User: What surface does this binder cover on its target, subunit F of an archaeal V-type ATP synthase?

Target: MNKMAVIGDSETVLPYKAFGFMTFSTTSAECDGIIRKLMSDEEYRIIFIMEEYAEALRDVLKELRASERTFPIVIEVPGIRGSKGNGQEKIKKIVERAVGMDIFSKED

Starting binder: SWKKKLKSLLKPSFAYNFKNYDPEELAELAIEIVEENEDEDEDEIVEKAAKELKKYSNKYFPDLRKFARAMVELYFIFEEAAQ

A model of the two together, with the target as the first chain:
Amino acid sequence: MNKMAVIGDSETVLPYKAFGFMTFSTTSAECDGIIRKLMSDEEYRIIFIMEEYAEALRDVLKELRASERTFPIVIEVPGIRGSKGNGQEKIKKIVERAVGMDIFSKED
Amino acid sequence: SWKKKLKSLLKPSFAYNFKNYDPEELAELAIEIVEENEDEDEDEIVEKAAKELKKYSNKYFPDLRKFARAMVELYFIFEEAAQ
């Protein structure tokens, strides 16, 4: 089975459910354990991680790169809130549009 | 359509990873590459997509190849689910 996972805060991961992703709402402190479990499960081919957690995952990502495994492929995605909110409004809109959240009609 | 849904899924990743370019146009380009080469070996599709995306990025090429492979895998996952 070709599973897709996304790891991040609750707001960032929730929209990915609509695309068939298994969602893992977590924290920077706990995300390492979660991704290591997913890496041991050979059914996950694709794992998205919220980029704000990438530093916390530095060691596991190094291990994955050194292993030369093709799967899982780990891709960084932007968090919906970002680090400040003010400097991240452009990325927030892109995420909202991607999952159909712009139906709220605030962008005109 | 499932391709429109896939494009929507890919846009945040393209926005983050290819910052000076329109993420919708890049997602469309990437999907078209897979579609036009759908009967080829998967590794060849990935290589063609990575080479095209290299025009829009200074990323280390193996990293682009991994990004391209994720996109190719998602394409076929979505295609299979639509049947």

Reply: It covers a largely hydrophobic face of strands and neighbouring helices. The binder's first helix lies against target Y16, F19 and P78, and its fourth crosses target M4, I46, I73 and I75. All structures and binding effects here are computed, not measured.

User: The first candidate is S13→V + F67→Y. Binder S13, in the first helix, grazes target F48 and I75 through V77, while F67, in the fourth, rests on I75. What happens?

Reply: The pair is predicted to be tolerated, with no real gain, so the starting binder remains the working design. Valine packs on target F48 and tyrosine keeps I75. Other contacts come and go, including a lost salt bridge from binder D63 to target R65, and the changes may cancel.

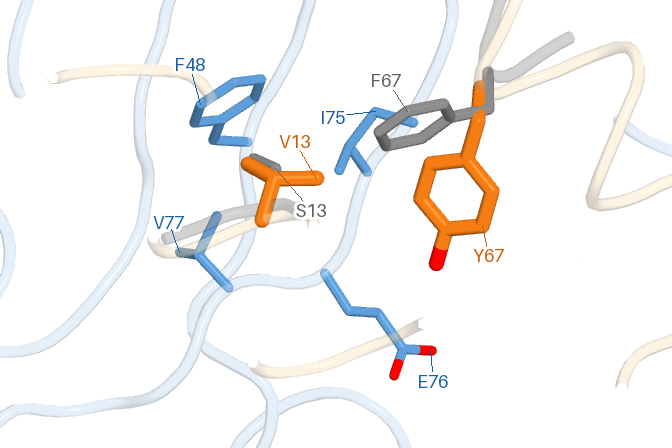
S13→V + F67→Y near target F48, I75, E76 and V77, with old side chains gray, new ones orange and target residues blue. Only one of the repeated predictions is pictured each time, with dashes for its possible hydrogen bonds; the discussion ignores those that don't recur across predictions.

User: What about L9→F + D63→N? Binder L9 sits against target Y16, F19 and F21, and D63, in a loop, makes that salt bridge.

Reply: This is predicted to be severely damaging, and no reliable binding arrangement emerges. The previous candidate loses the bridge without harm, so crowding among the target's aromatic rings is the likelier cause.

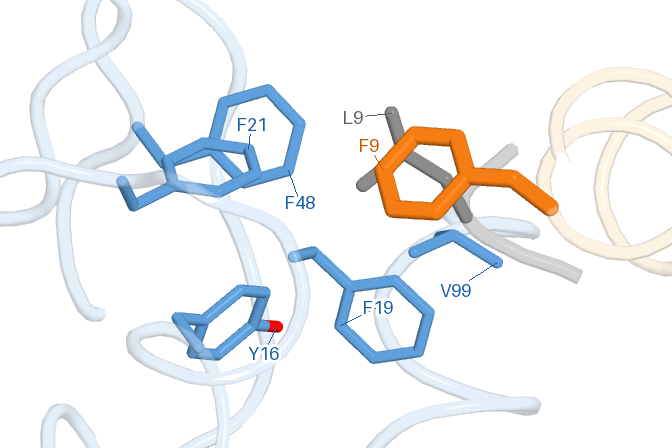
L9→F beside target Y16, F19, F21 and F48.

User: And S8→P + N17→H, both in the first helix? S8 contacts target F19, and N17 brushes I75 and E76.

Reply: They too are predicted to be very damaging, leaving the binder's placement uncertain. Proline lacks the backbone hydrogen that a helix uses and may distort this one, though histidine could contribute.

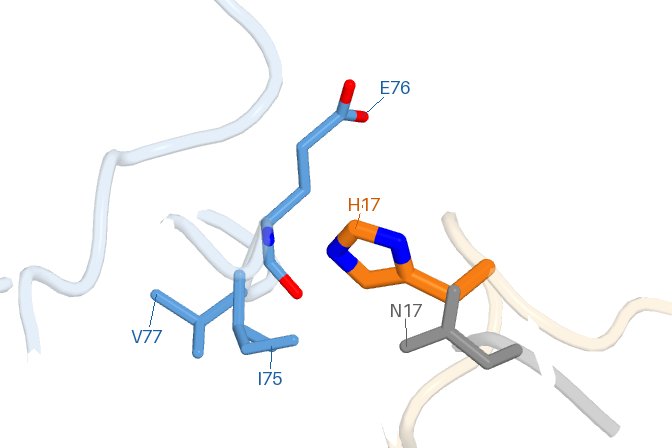
N17→H, overlaid on the working design's pose, near target I75, E76 and V77.

User: Suppose S13→V returns as K11→M + S13→V. Binder K11 only skims target I94, as S13 does F48.

Reply: That combination is predicted to be advantageous and becomes the working design. Methionine packs on target I94 and valine on F48, while binder F78 gains target M4. Replacing polar groups beside hydrophobic side chains plausibly helps. Valine brings no net gain with its earlier partner, so methionine may matter more, but neither is tested alone.

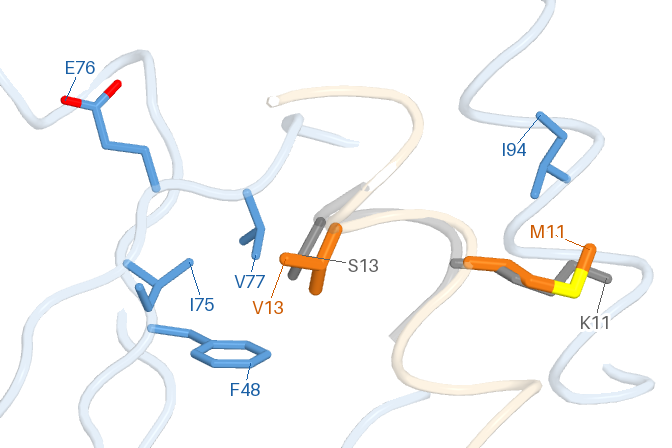
K11→M + S13→V with target F48, I75, E76, V77 and I94.

User: How does A70→F + L74→P fare in the fourth helix? A70 lies on target I73 and I75, and L74 on M4 and I46.

Reply: The prediction is that it is highly damaging. Phenylalanine trades target I73 for F48. Proline keeps leucine's partners, but the binder's first helix loses contacts at target A18 and F19. A bulky ring and a helix-breaking proline could each disturb the fit.

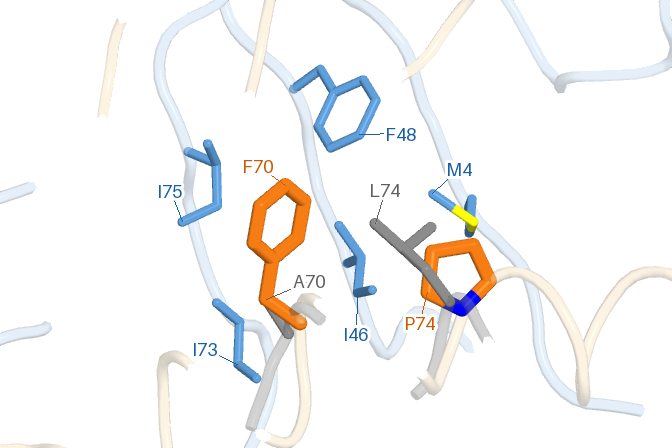
A70→F + L74→P against target M4, I46, F48, I73 and I75.

User: What if the pairing is R69→S + A70→F? Binder R69 stretches across target T70, F71 and I73.

Reply: Again the change is predicted to be strongly damaging. Serine hardly reaches target I73. Phenylalanine contacts I46, F48 and I75, but binder L74 loses target M4. The ring may prop the helix away from the strands, while serine gives up arginine's long packing surface.

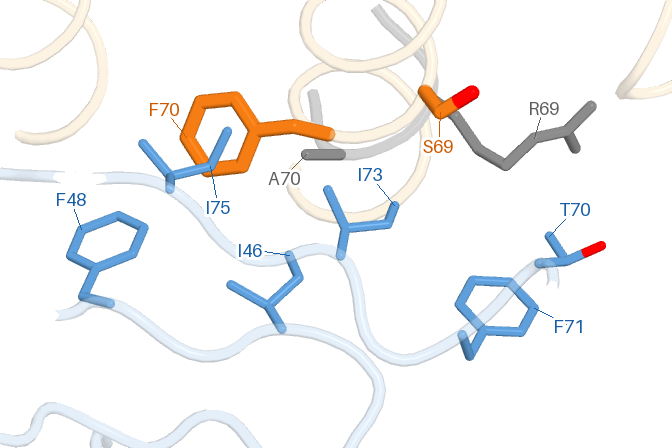
R69→S + A70→F with target I46, F48, T70, F71, I73 and I75.

User: Farther along that helix, what of F78→I + E80→D? F78 touches target M4 and F19, and E80 has no consistent partner.

Reply: These are predicted to be tolerated, leaving the working design unchanged. Isoleucine only grazes target F19, aspartate finds no steady contact, and binder V13 picks up target I75. The ring at 78 appears dispensable.

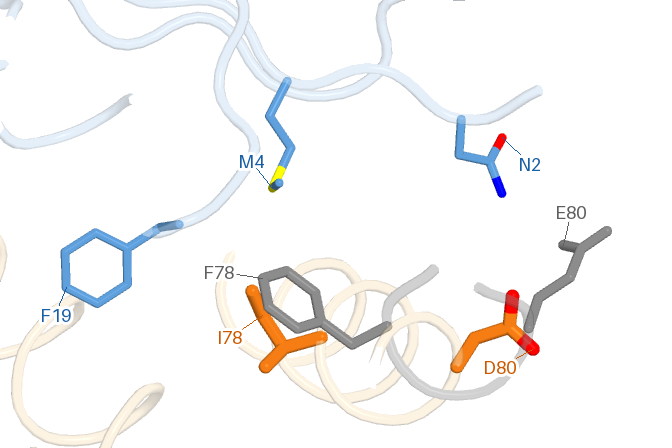
F78→I + E80→D near target N2, M4 and F19.

User: Next is A30→L + E73→V. Binder A30, in the second helix, makes no lasting target contact. E73, in the fourth, forms a salt bridge with target R45 and leans on F71.

Reply: This candidate is predicted to be advantageous, and both mutations carry forward. Valine packs against target R45, I46 and F71, and binder E42, in the third helix, takes over the bridge. The design thus seems to gain hydrophobic packing while keeping the charge paired, despite lost contacts at target V95 and M4. L30 stays off the interface, though it could act through the binder's fold.

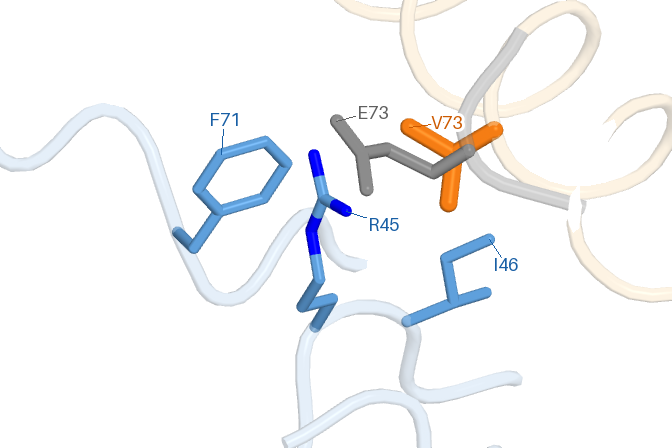
E73→V beside target R45, I46 and F71.

User: Then what does E42→Q + K66→F do? E42 holds that bridge, and K66 lightly touches target I73.

Reply: It is predicted to be severely damaging, with no dependable model of the complex. Neutral glutamine cannot balance target R45, which may be costly with glutamate already gone from binder position 73. The new ring could also be responsible.

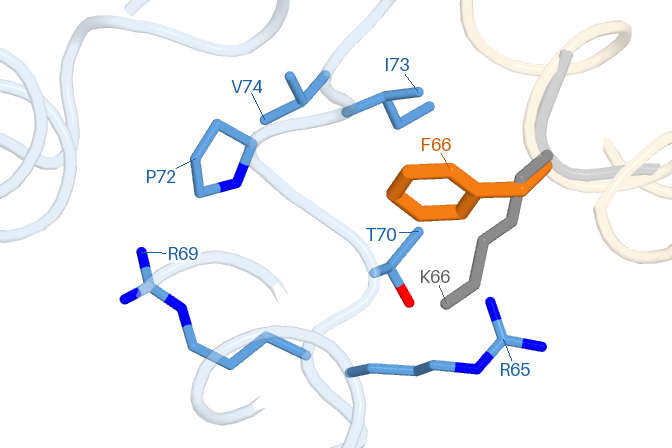
K66→F, overlaid on the working design's pose, near target R65, R69, T70 and I73.

User: Back in the first helix, how about P12→Q + N17→Y? P12 now packs on target I91, and N17 hydrogen-bonds to the backbone of E76.

Reply: Together they are predicted to be advantageous, giving a new working design. Tyrosine keeps the backbone bond and adds packing on target I75, which binder F67 releases. Glutamine only brushes target Y16, F19 and V95, and binder F78 regains target M4. Removing proline may regularize the helix while tyrosine covers a hydrophobic strand residue, but their shares cannot be separated.

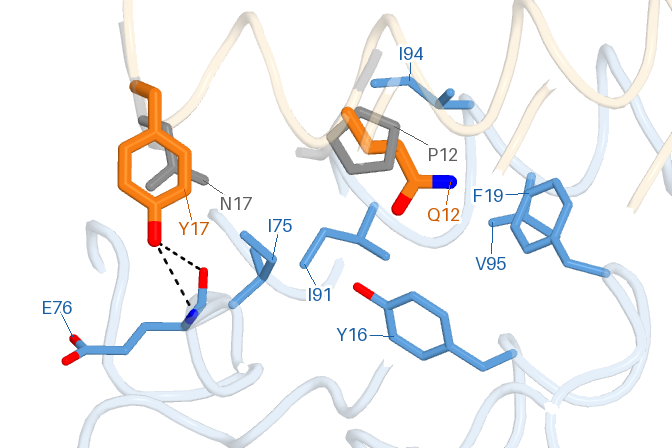
P12→Q + N17→Y with target Y16, F19, I75, E76, I91 and V95.

User: What about L9→F + V73→L? L9 still meets the three target aromatics, and V73 meets R45, I46 and F71.

Reply: The pair is predicted to be damaging. Both positions keep their partners, and phenylalanine adds target F48. However, the binder shifts, its V13 losing F48 and its S8 losing F19. The extra bulk seems to displace existing packing.

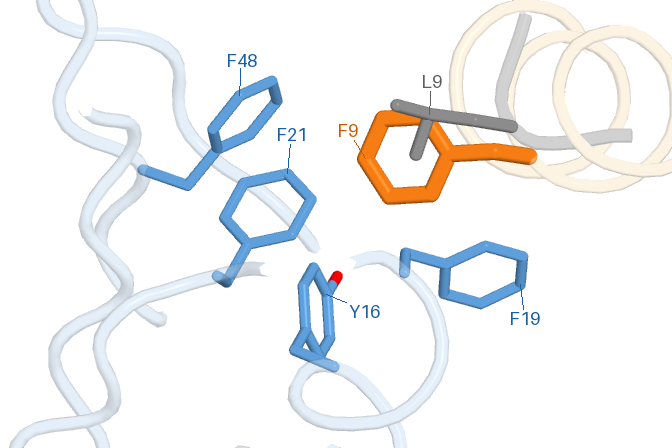
L9→F among target Y16, F19, F21 and F48.

User: And K5→R + R69→K? Binder K5 packs on target F19 and hydrogen-bonds to the backbone of A18, while R69 spans T70, F71 and I73.

Reply: Although both charges are preserved, this is predicted to be damaging. Arginine keeps the A18 bond but loses F19, and lysine loses T70. The binder moves, separating its L74 from target M4. Side-chain shape probably matters at one or both positions.

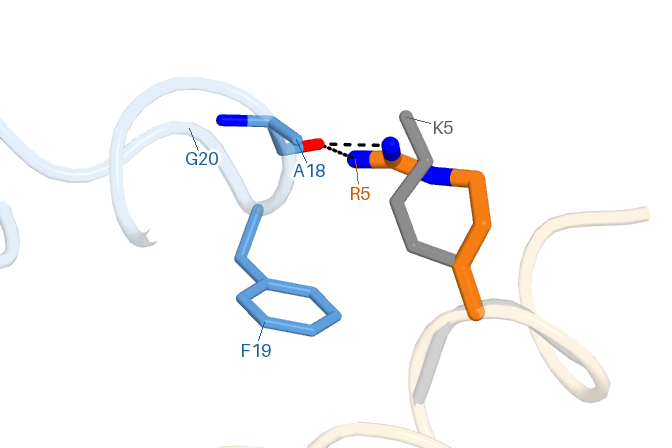
K5→R near target A18, F19 and G20, with the earlier binder overlaid on the new pose.

User: How does K5→H + D63→E compare? K5 has those same contacts, and D63 no longer has a steady partner.

Reply: This one is predicted to be tolerated, and is not adopted. Histidine loses the backbone bond and just skims target F19, while glutamate grazes R65. Since K5's contacts seem expendable, position 69 becomes the stronger suspect in the previous candidate.

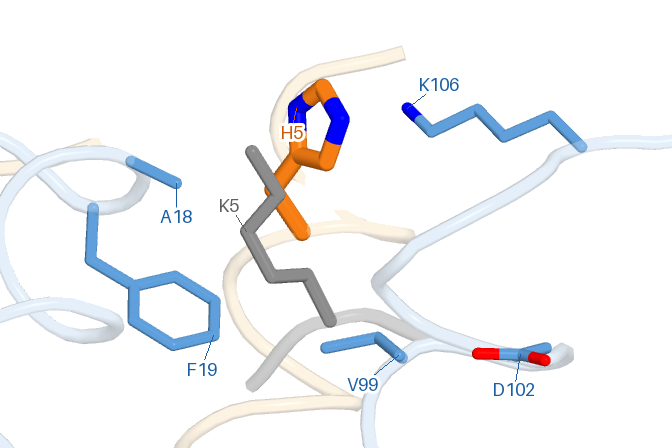
K5→H near target A18, F19, V99, D102 and K106.

User: What happens with L9→W + K66→M? L9 occupies the target's aromatic patch, and K66 sits just within reach of I73.

Reply: The mutations are predicted to be highly damaging. The binder repositions, putting tryptophan against target E51, E76, V77 and P78, with a backbone bond to E76, and methionine against N2 and M4. Binder K5 and S8 both leave target F19. Tryptophan is probably too large for leucine's site.

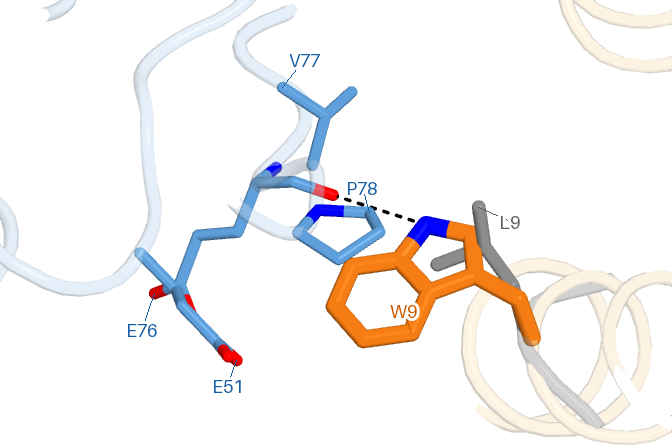
L9→W by target E51, E76, V77 and P78, with the earlier binder overlaid on the new pose.

User: And S8→D + F78→E? Both original residues contact target F19, and F78 also contacts M4.

Reply: They are predicted to be tolerated, with nothing gained, so the working design stands. Aspartate still rests on F19, while glutamate only grazes M4 and F19. Both positions presumably lie near enough to water to accept a charge.

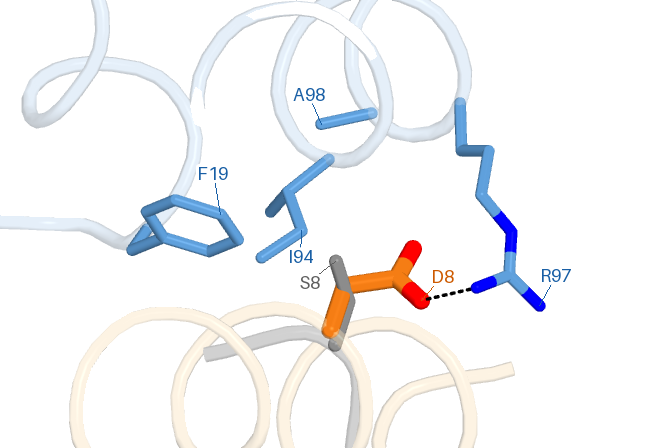
S8→D beside target F19, I94, R97 and A98.

User: What about L9→W + A70→V? L9 packs on target Y16, F19 and F21, and A70 on I73 and I75.

Reply: That is predicted to be very damaging, and the binder finds no convincing position. Both mutations enlarge residues at apparently snug sites, and either could be to blame.

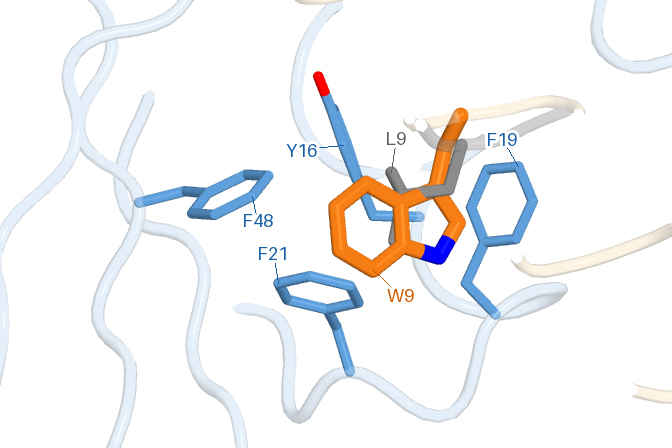
L9→W, overlaid on the working design's pose, among target Y16, F19, F21 and F48.

User: Which design comes out best overall?

Reply: The one carrying K11→M + P12→Q + S13→V + N17→Y + A30→L + E73→V. It is predicted to bind far better than the starting binder, with a confidently modelled interface.

Final binder: SWKKKLKSLLMQVFAYYFKNYDPEELAELLIEIVEENEDEDEDEIVEKAAKELKKYSNKYFPDLRKFARAMVVLYFIFEEAAQ

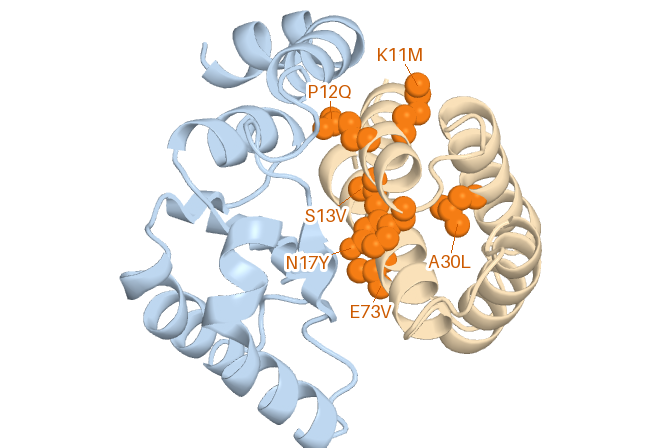
The final complex, with the target pale blue, the binder pale orange and side chains that differ from the start as orange spheres.

User: So what does this target want from a binder?

Reply: The predictions favor closely fitted hydrophobic packing from two helices. In the binder's first helix, that means leucine at 9 against target Y16, F19 and F21, valine at 13 on F48, and tyrosine at 17 covering I75 and bonding to the E76 backbone. Methionine at 11 and glutamine at 12 accompany these gains.

In the fourth helix, they favor a long arginine at 69 across target T70, F71 and I73, a small alanine at 70 over I73 and I75, and compact hydrophobic residues at 73 and 74 around I46. A glutamate at binder position 42 pairs with target R45. Binder positions 5, 8, 63, 78 and 80 appear more forgiving.

They disfavor aromatic rings at binder position 9, extra bulk at 70, shorter side chains at 69, loss of the charge opposite target R45, and proline inside either contacting helix. Because every candidate changes two residues, these preferences are inferences, best supported where the pattern repeats, as at 9 and 70.